The starting design is an antibody Fv, with heavy and light variable domains, set against the S-adenosylmethionine decarboxylase proenzyme of a Bdellovibrionales bacterium. Nothing here is measured: all structures and effects on binding are computed predictions.

Target sequence: MNLDPDMSPESEEFEHLLGLHTIVEYIGAEREVIAHASALEPILLEAVRVCGATYIDHRVNQFVPYGASGVVLIAESHISFHSWPEHCYMAMDLFTCNLSMDASGAVQYVADRIGAERFESRVLKRGF

Starting design: VH: EVQLQQSGAELVKPGASVKLSCTASGFSLAFAFMHWVKQRPEQGLEWIGRIYPAINVIKYDPKFQGKATITADTSSNSAYLQLSSLTSEDTAVYYCSRTGAGRILLYWGQGTLVTVSA VL: DIQMTQSPSSLSASLGGKVTITCKASQDIDNRLAWYQHKPGKGPRLLIHYASELHPGIPSRFSGSGSGRDYSFSISNLEPEDIATYYCLQRYDGYTFGGGTKLEIK

This is the structural model for those sequences.
Amino acid sequence: MNLDPDMSPESEEFEHLLGLHTIVEYIGAEREVIAHASALEPILLEAVRVCGATYIDHRVNQFVPYGASGVVLIAESHISFHSWPEHCYMAMDLFTCNLSMDASGAVQYVADRIGAERFESRVLKRGF
Amino acid sequence: EVQLQQSGAELVKPGASVKLSCTASGFSLAFAFMHWVKQRPEQGLEWIGRIYPAINVIKYDPKFQGKATITADTSSNSAYLQLSSLTSEDTAVYYCSRTGAGRILLYWGQGTLVTVSA
Amino acid sequence: DIQMTQSPSSLSASLGGKVTITCKASQDIDNRLAWYQHKPGKGPRLLIHYASELHPGIPSRFSGSGSGRDYSFSISNLEPEDIATYYCLQRYDGYTFGGGTKLEIK
């Protein structure tokens, strides 16, 4: 059988590539900001507009004594987060079924607004 | 397209107060760290303080405690610096600045000259 | 309270040349240091952050190095637009500027 010489052993193939999932570690964030759902909620809602997603609904929970988690539902799937003010850290993920969506602007926007020293992100392909 | 527009030059008398403004465009000031920086002629830059308006968290350099008052008005997308009991030592250019990621003073206004003269 | 000692306070150099400016912090600041260019009538311009990371859009003839307490900033291939005052800024604990270096080109 003839093998295609252009095949790379490192290439990833999906019969059905269905989504892009951006995973973010926000490191060295300002404790006062990420401690409060009242600050984080508007920031995450604005991130929806920044990435061009379509807002549907959201739920945000304030932890005692501080810290928050939440989910923003978008037509393209979701944004979720969980903050650890005691570690100056916030985890965020953005999942989209719009394969042309560029989440990088929203990721940067959130970093700026929570005063993160840096962030690390990676994009996971989802499908089968 | 982030811009910070500062109010015009001020000529004021010793003992008076002055309030400087910094109006933001291209972003919501409510969810940004907004800073004030002083520059005297022939002298370097000095950090005055910062505000995070959405939760009204304000910090000052100890040298400016009691001299400077930082406020914000989110409806006008503006931050303010009030200087009280003015002396000749307060004659300076005052800058507003917004941080980006890494807590770096990234975006700057054009500066406002305050002249304290009898 | 962190003090920043910047040297020299003024500098004169030729077009196409190279200059180096130093800042020394009163304690270890773990590379939380930025370099700014300041021209009259304008706000300061960020050149370098995190001691050595060139800000996007800044020419590579600007460079920074150092660690701990001791930091350096260099401009190579000096151009007329480099006439300015340069400042370091620590942001490890609070914010403290160095005293500035006024650069003139002969």

Numbering runs sequentially along each chain, without an antibody numbering scheme. Antibody residues are marked heavy or light.

The antibody covers a group of target helices and their adjoining loops. Heavy F31 rests against target P42 and I43, heavy F33 and Y52 against target V33, and heavy I55 against target A39. Beside this hydrophobic patch lie acidic residues: target E30 forms salt bridges with heavy R50 and R103, and target E117 with heavy R103, light R32 and light R91. The heavy CDR3 loop also hydrogen-bonds to the target's backbone.

Problem 1. Heavy F31, in CDR1, lies against target P42 and I43. Does the heavy F31I variant weaken or strengthen the antibody's association with the target?

Solution. It is predicted to strengthen it greatly, and becomes the current lead. Isoleucine keeps both contacts, and its backbone gains a hydrogen bond to target R113. Heavy I55 now reaches target H36, and heavy R103 settles against target G115. The smaller hydrophobic side chain may let this version of the loop seat more closely.

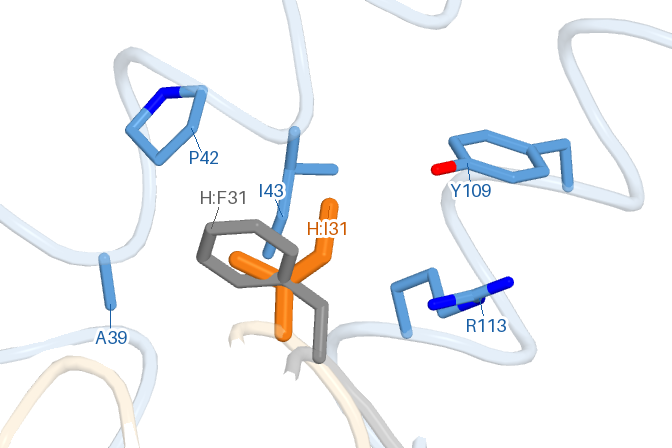
Heavy F31I near target P42, I43 and R113, with the old side chain gray, the new one orange and target residues blue. The close-ups each come from a single predicted structure, whose polar contacts are dashed; the text follows the consensus of the predictions, so the two can differ.

Problem 2. Heavy R50 forms a salt bridge with target E30, heavy V57 grazes target E32, and heavy G102 bonds backbone to backbone with target A116. Heavy R50H/V57K/G102N: keep or toss, as far as binding goes?

Solution. Toss; predicted binding worsens sharply. The variant cannot be placed reliably on the target, so its contacts are unknown. Losing a salt bridge or crowding the glycine's site could be responsible, but the mutations cannot be judged separately.

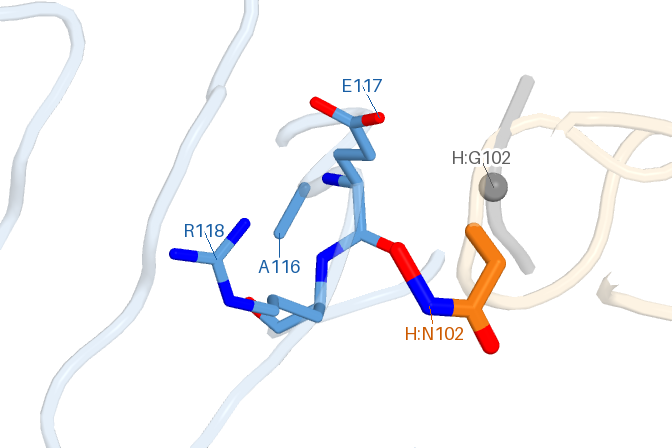
Heavy G102N with target A116, E117 and R118.

Problem 3. Heavy K59 has no lasting contact in the current lead, heavy G102 hydrogen-bonds to target A116, and light R32 pairs with target E117. Should I prioritize heavy K59Q/G102N with light R32N when choosing which antibodies to make?

Solution. No, deprioritize it; expected binding falls steeply, and no dependable pose emerges. Heavy G102N recurs from the previous trial and is a suspect, though removing a positive partner of target E117 could also be costly.

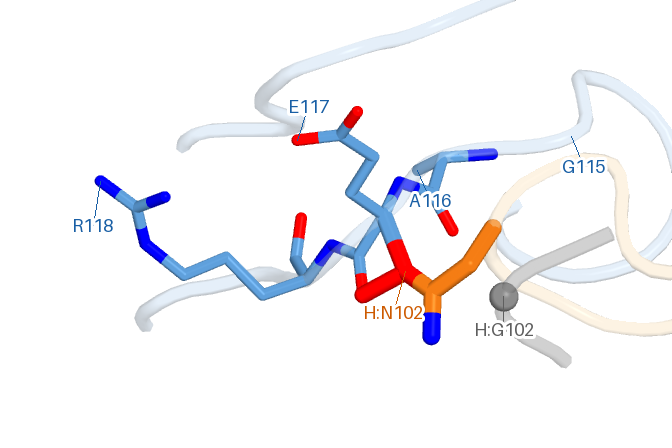
Heavy G102N beside target G115, A116, E117 and R118.

Problem 4. Heavy A32, next to the new isoleucine, only brushes target R113. Can heavy A32L be regarded as beneficial for engaging the target?

Solution. No, here it is predicted to be highly detrimental. Leucine does press against target R113, but that residue loses its contact with heavy F27 and its hydrogen bond with heavy I31, while heavy I55 leaves target H36. In this setting, the added bulk seems to disturb the fit gained in trial 1.

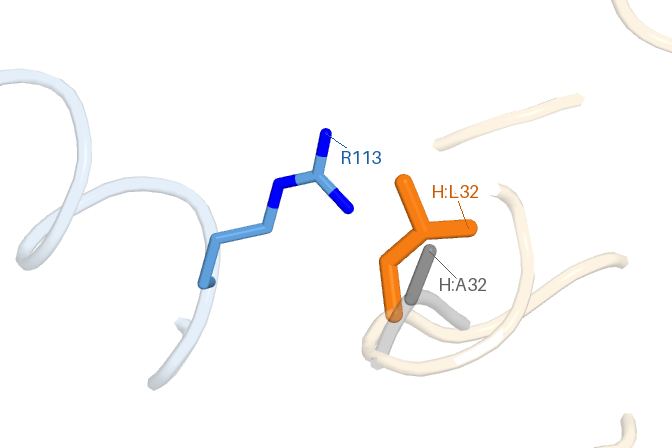
Heavy A32L and target R113.

Problem 5. Heavy R98, at the base of CDR3, sits near another positive charge, target R113. Is the heavy R98W variant worse at binding than the current lead?

Solution. Yes, it is modelled as worse. Tryptophan leans on target D112 and heavy A101 gains contact with target A111, while heavy R103 loses its packing against target G115. Removing a like charge looks helpful, and these contacts do not clearly explain the decline.

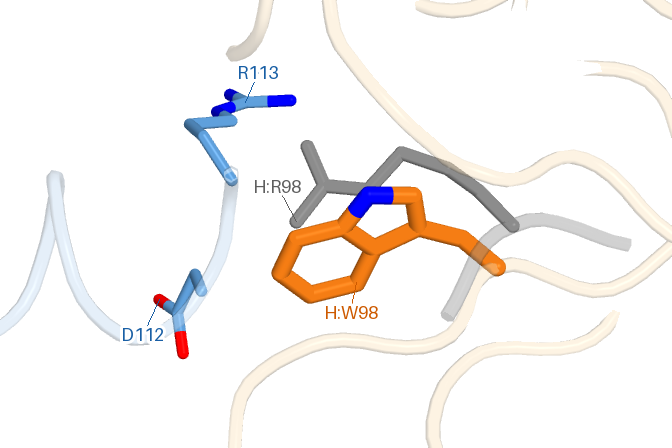
Heavy R98W with target D112 and R113.

Problem 6. Heavy G100, in CDR3, makes only glancing contact with target D112. Does heavy G100M weaken or strengthen the association?

Solution. It weakens the computed association severely, leaving the antibody's placement uncertain. Since this mutation stands alone, the position probably needs glycine's small size or its freedom to adopt unusual backbone angles.

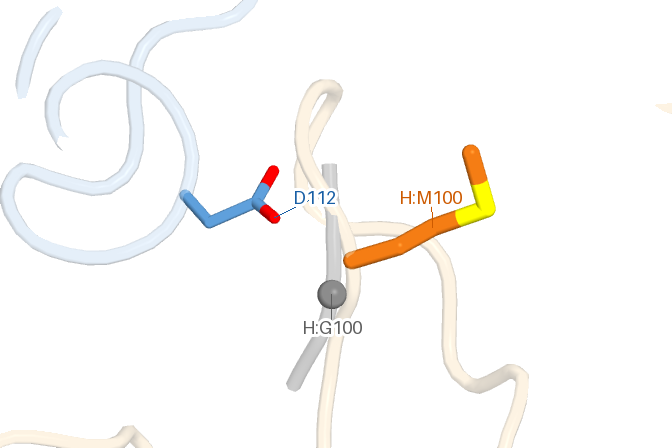
Heavy G100M beside target D112.

Problem 7. The backbone of heavy S28 hydrogen-bonds to target R113, and heavy R98 lies near that same arginine. Heavy S28T/R98W: keep or toss?

Solution. Keep; predicted binding improves, and this becomes the current lead, with heavy F31I retained. Threonine preserves the backbone bond, and the tryptophan brings the same contact changes as in trial 5. Only heavy S28T separates those two variants, so it accounts for the difference when tryptophan is present. Its branched side chain might steady CDR1, but the contacts reveal no cause.

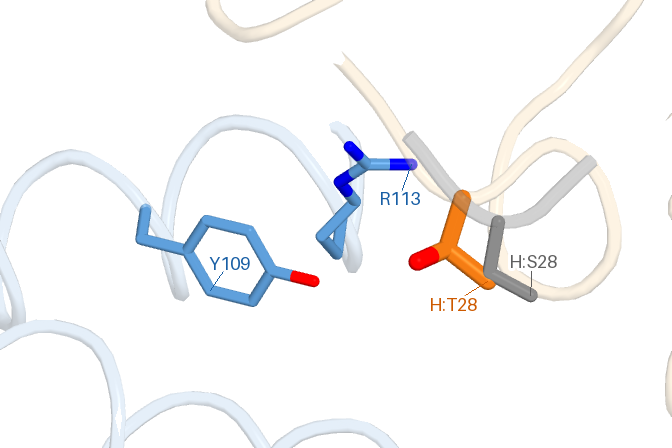
Heavy S28T near target Y109 and R113.

Problem 8. Heavy A32 still just skims target R113, now in a design carrying heavy T28, I31 and W98. Should I prioritize heavy A32L on this background?

Solution. No, deprioritize it; modelled binding drops a long way, this time without a trustworthy pose. Both trials of this leucine place it next to heavy I31, which suggests that the two fit together poorly.

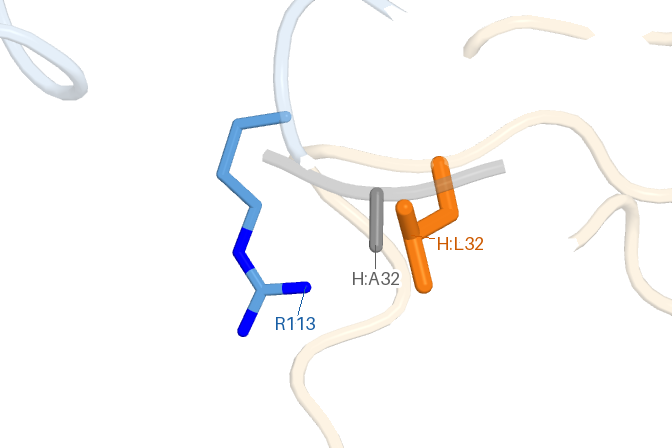
Heavy A32L next to target R113.

Problem 9. Heavy R50 forms salt bridges with target E30 and E32, and heavy A101 lies against target A111 and D112, bonding to the latter through its backbone. Heavy R103 pairs with target E30 and E117 and hydrogen-bonds to the backbone of target G28, A29 and G115. Can heavy R50Y/A101G/R103T be considered beneficial for engagement?

Solution. No, it is predicted to be very detrimental, and the complex has no well-defined arrangement. The likeliest cause is the loss of both arginines from an acidic surface, since neither replacement carries their charge. No single mutation is isolated, however.

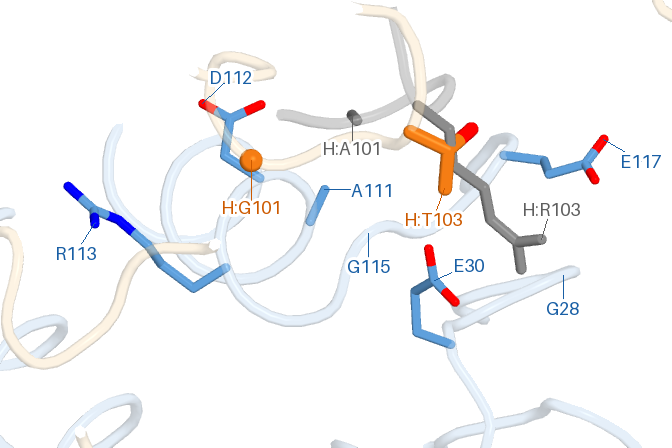
Heavy R103T and A101G, overlaid on the earlier design's pose, with target G28, E30, A111, D112, G115 and E117.

Problem 10. Heavy A32 brushes target R113, heavy G102 bonds to the backbone of target A116, and light R91 forms a salt bridge with target E117. Is heavy A32S/G102A with light R91T worse at binding than the current lead?

Solution. Yes, it is expected to be far worse, and its position is too uncertain to assign contacts. Even a methyl group may be too much at heavy 102, although the lost arginine or the polar serine could contribute.

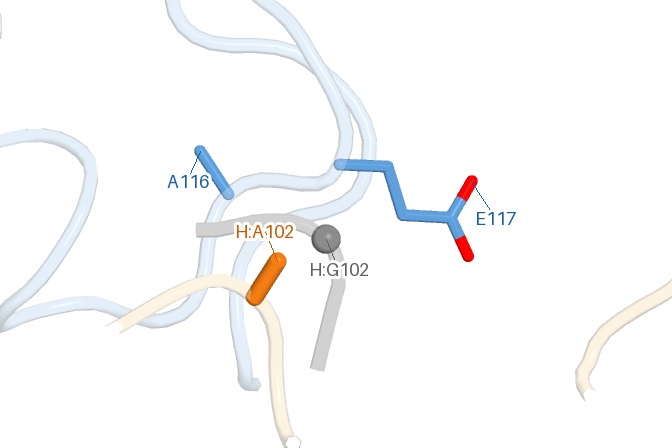
Heavy G102A with target A116 and E117.

Problem 11. Heavy T28 and I31 both hydrogen-bond through their backbones to target R113, which heavy A32 grazes. Heavy I31 also covers target P42 and I43. Does heavy T28S/I31F/A32L weaken or strengthen the association?

Solution. It strengthens the predicted association and becomes the current lead, keeping heavy W98. The restored heavy F31 spans target P42, I43 and R113, and heavy L32 nestles against target D112 and R113. Both backbone bonds go, as do the contacts of heavy F27 with target R113, heavy I55 with target H36 and heavy W98 with target D112.

Compared with trial 8, the two reversions together make leucine workable. Phenylalanine is the more plausible partner, since heavy S28 is also present in trial 4, but neither reversion is tested alone here. A mutation's value can depend on its neighbours.

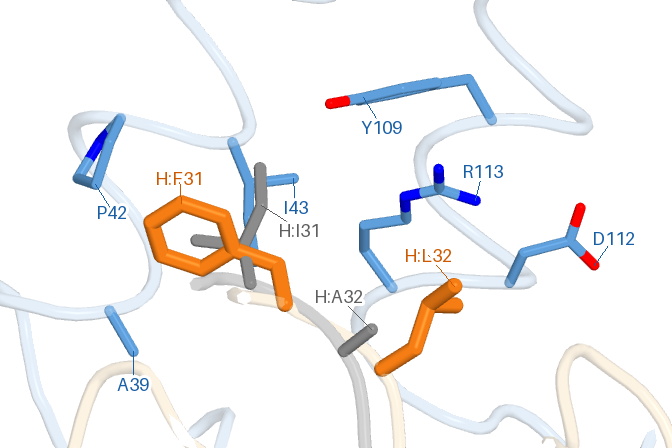
Heavy I31F and A32L with target P42, I43, D112 and R113.

Problem 12. Heavy L32 now sits against target D112 and R113. Heavy L32K: keep or toss, for binding?

Solution. Toss; computed binding is much worse, with no reliable pose. Lysine could in principle pair with target D112, but burying its charge beside target R113 probably costs more than that would return.

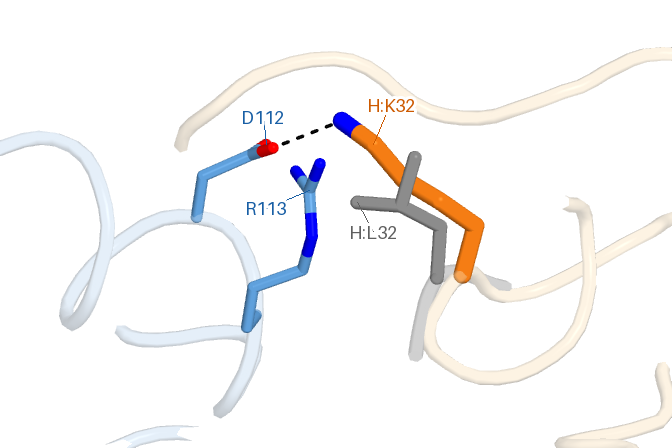
Heavy L32K beside target D112 and R113.

Problem 13. Heavy F33 rests on target E30 and V33, heavy G100 skims target D112 and G115, and heavy G102 bonds backbone to backbone with target A116 and E117. Should I prioritize making heavy F33G/G100S/G102K?

Solution. No, deprioritize it; predicted binding falls sharply, and no convincing complex results. The variant removes an aromatic contact while adding side chains where CDR3 approaches the target closely. Any of these could do the damage.

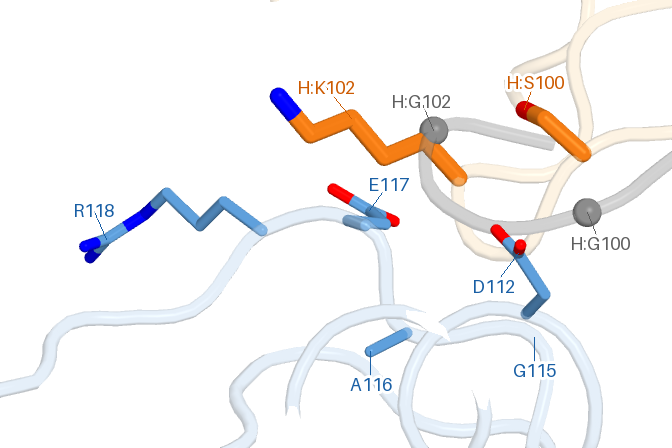
Heavy G102K and G100S, superimposed on the earlier design's pose, with target D112, G115, A116 and E117.

Problem 14. Heavy F31 and L32 together cover target P42, I43, D112 and R113. Heavy Y52 touches target V33 and hydrogen-bonds to the backbone of target R113. Can heavy F31N/L32D/Y52W be regarded as beneficial?

Solution. No, it is modelled as strongly detrimental, and its pose is unresolved. Polar residues replace hydrophobic packing, aspartate may repel target D112, and tryptophan lacks tyrosine's hydroxyl. Each is a plausible cause, and the trial cannot distinguish them.

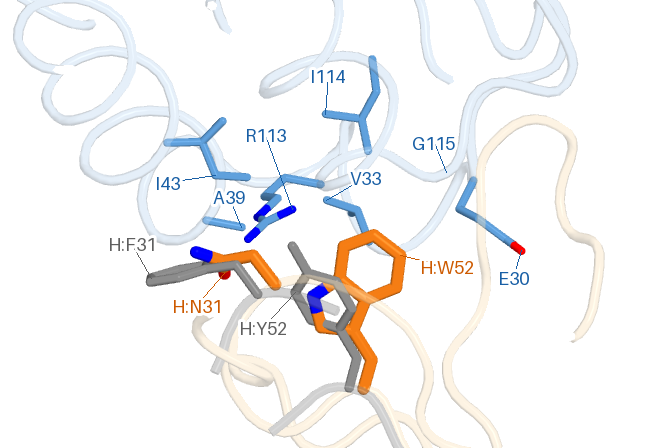
Heavy Y52W and F31N, placed on the earlier design's pose, with target V33, A39, I43 and R113.

Problem 15. Heavy M34, in CDR1, makes no consistent contact with the target. Is heavy M34I worse at binding than the current lead?

Solution. No, their predicted binding is comparable, and the current lead stays. Isoleucine makes no lasting contact either, so this hydrophobic swap probably leaves the binding surface undisturbed.

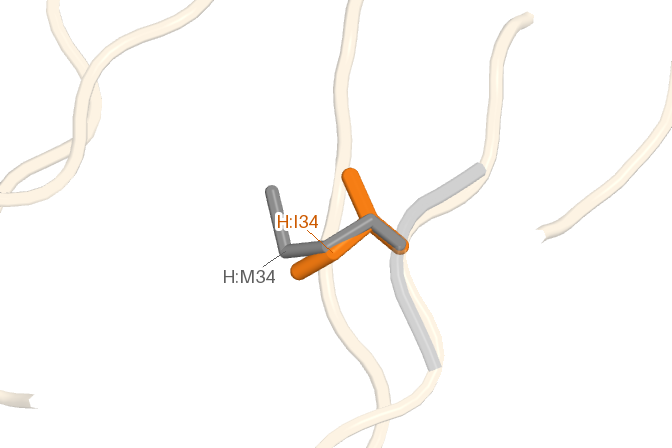
Heavy M34I, with no target residue near enough to show.

The best design overall comes from trial 11. It differs from the start only by heavy A32L/R98W, is predicted to bind far better, and has a confidently modelled interface.

Final design: VH: EVQLQQSGAELVKPGASVKLSCTASGFSLAFLFMHWVKQRPEQGLEWIGRIYPAINVIKYDPKFQGKATITADTSSNSAYLQLSSLTSEDTAVYYCSWTGAGRILLYWGQGTLVTVSA VL: DIQMTQSPSSLSASLGGKVTITCKASQDIDNRLAWYQHKPGKGPRLLIHYASELHPGIPSRFSGSGSGRDYSFSISNLEPEDIATYYCLQRYDGYTFGGGTKLEIK

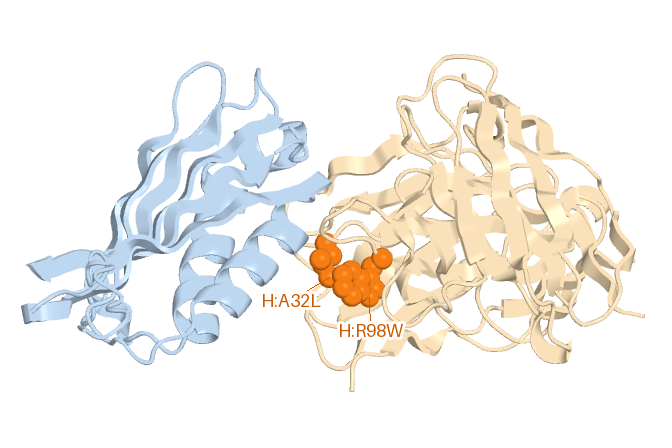
The whole final complex, with the target pale blue, the antibody pale orange and the side chains of heavy A32L/R98W as orange spheres.

For this target, the predictions favor hydrophobic side chains at heavy 31 and 32, facing target P42, I43, D112 and R113. These are best chosen as a pair: isoleucine with alanine, or phenylalanine with leucine as in the best design. Aromatic heavy F33 and Y52 cover target V33, while tryptophan at heavy 98 is favored only alongside other mutations.

They also favor keeping arginines at heavy 50 and 103 and light 32 and 91, opposite target E30 and E117, and keeping the small heavy G100, A101 and G102 where CDR3 meets the target. Most of that evidence comes from combined mutations, with only heavy G100 tested alone. The changes to avoid are stripping those arginines, enlarging those glycines, putting a charge at heavy 32, and placing heavy L32 beside heavy I31.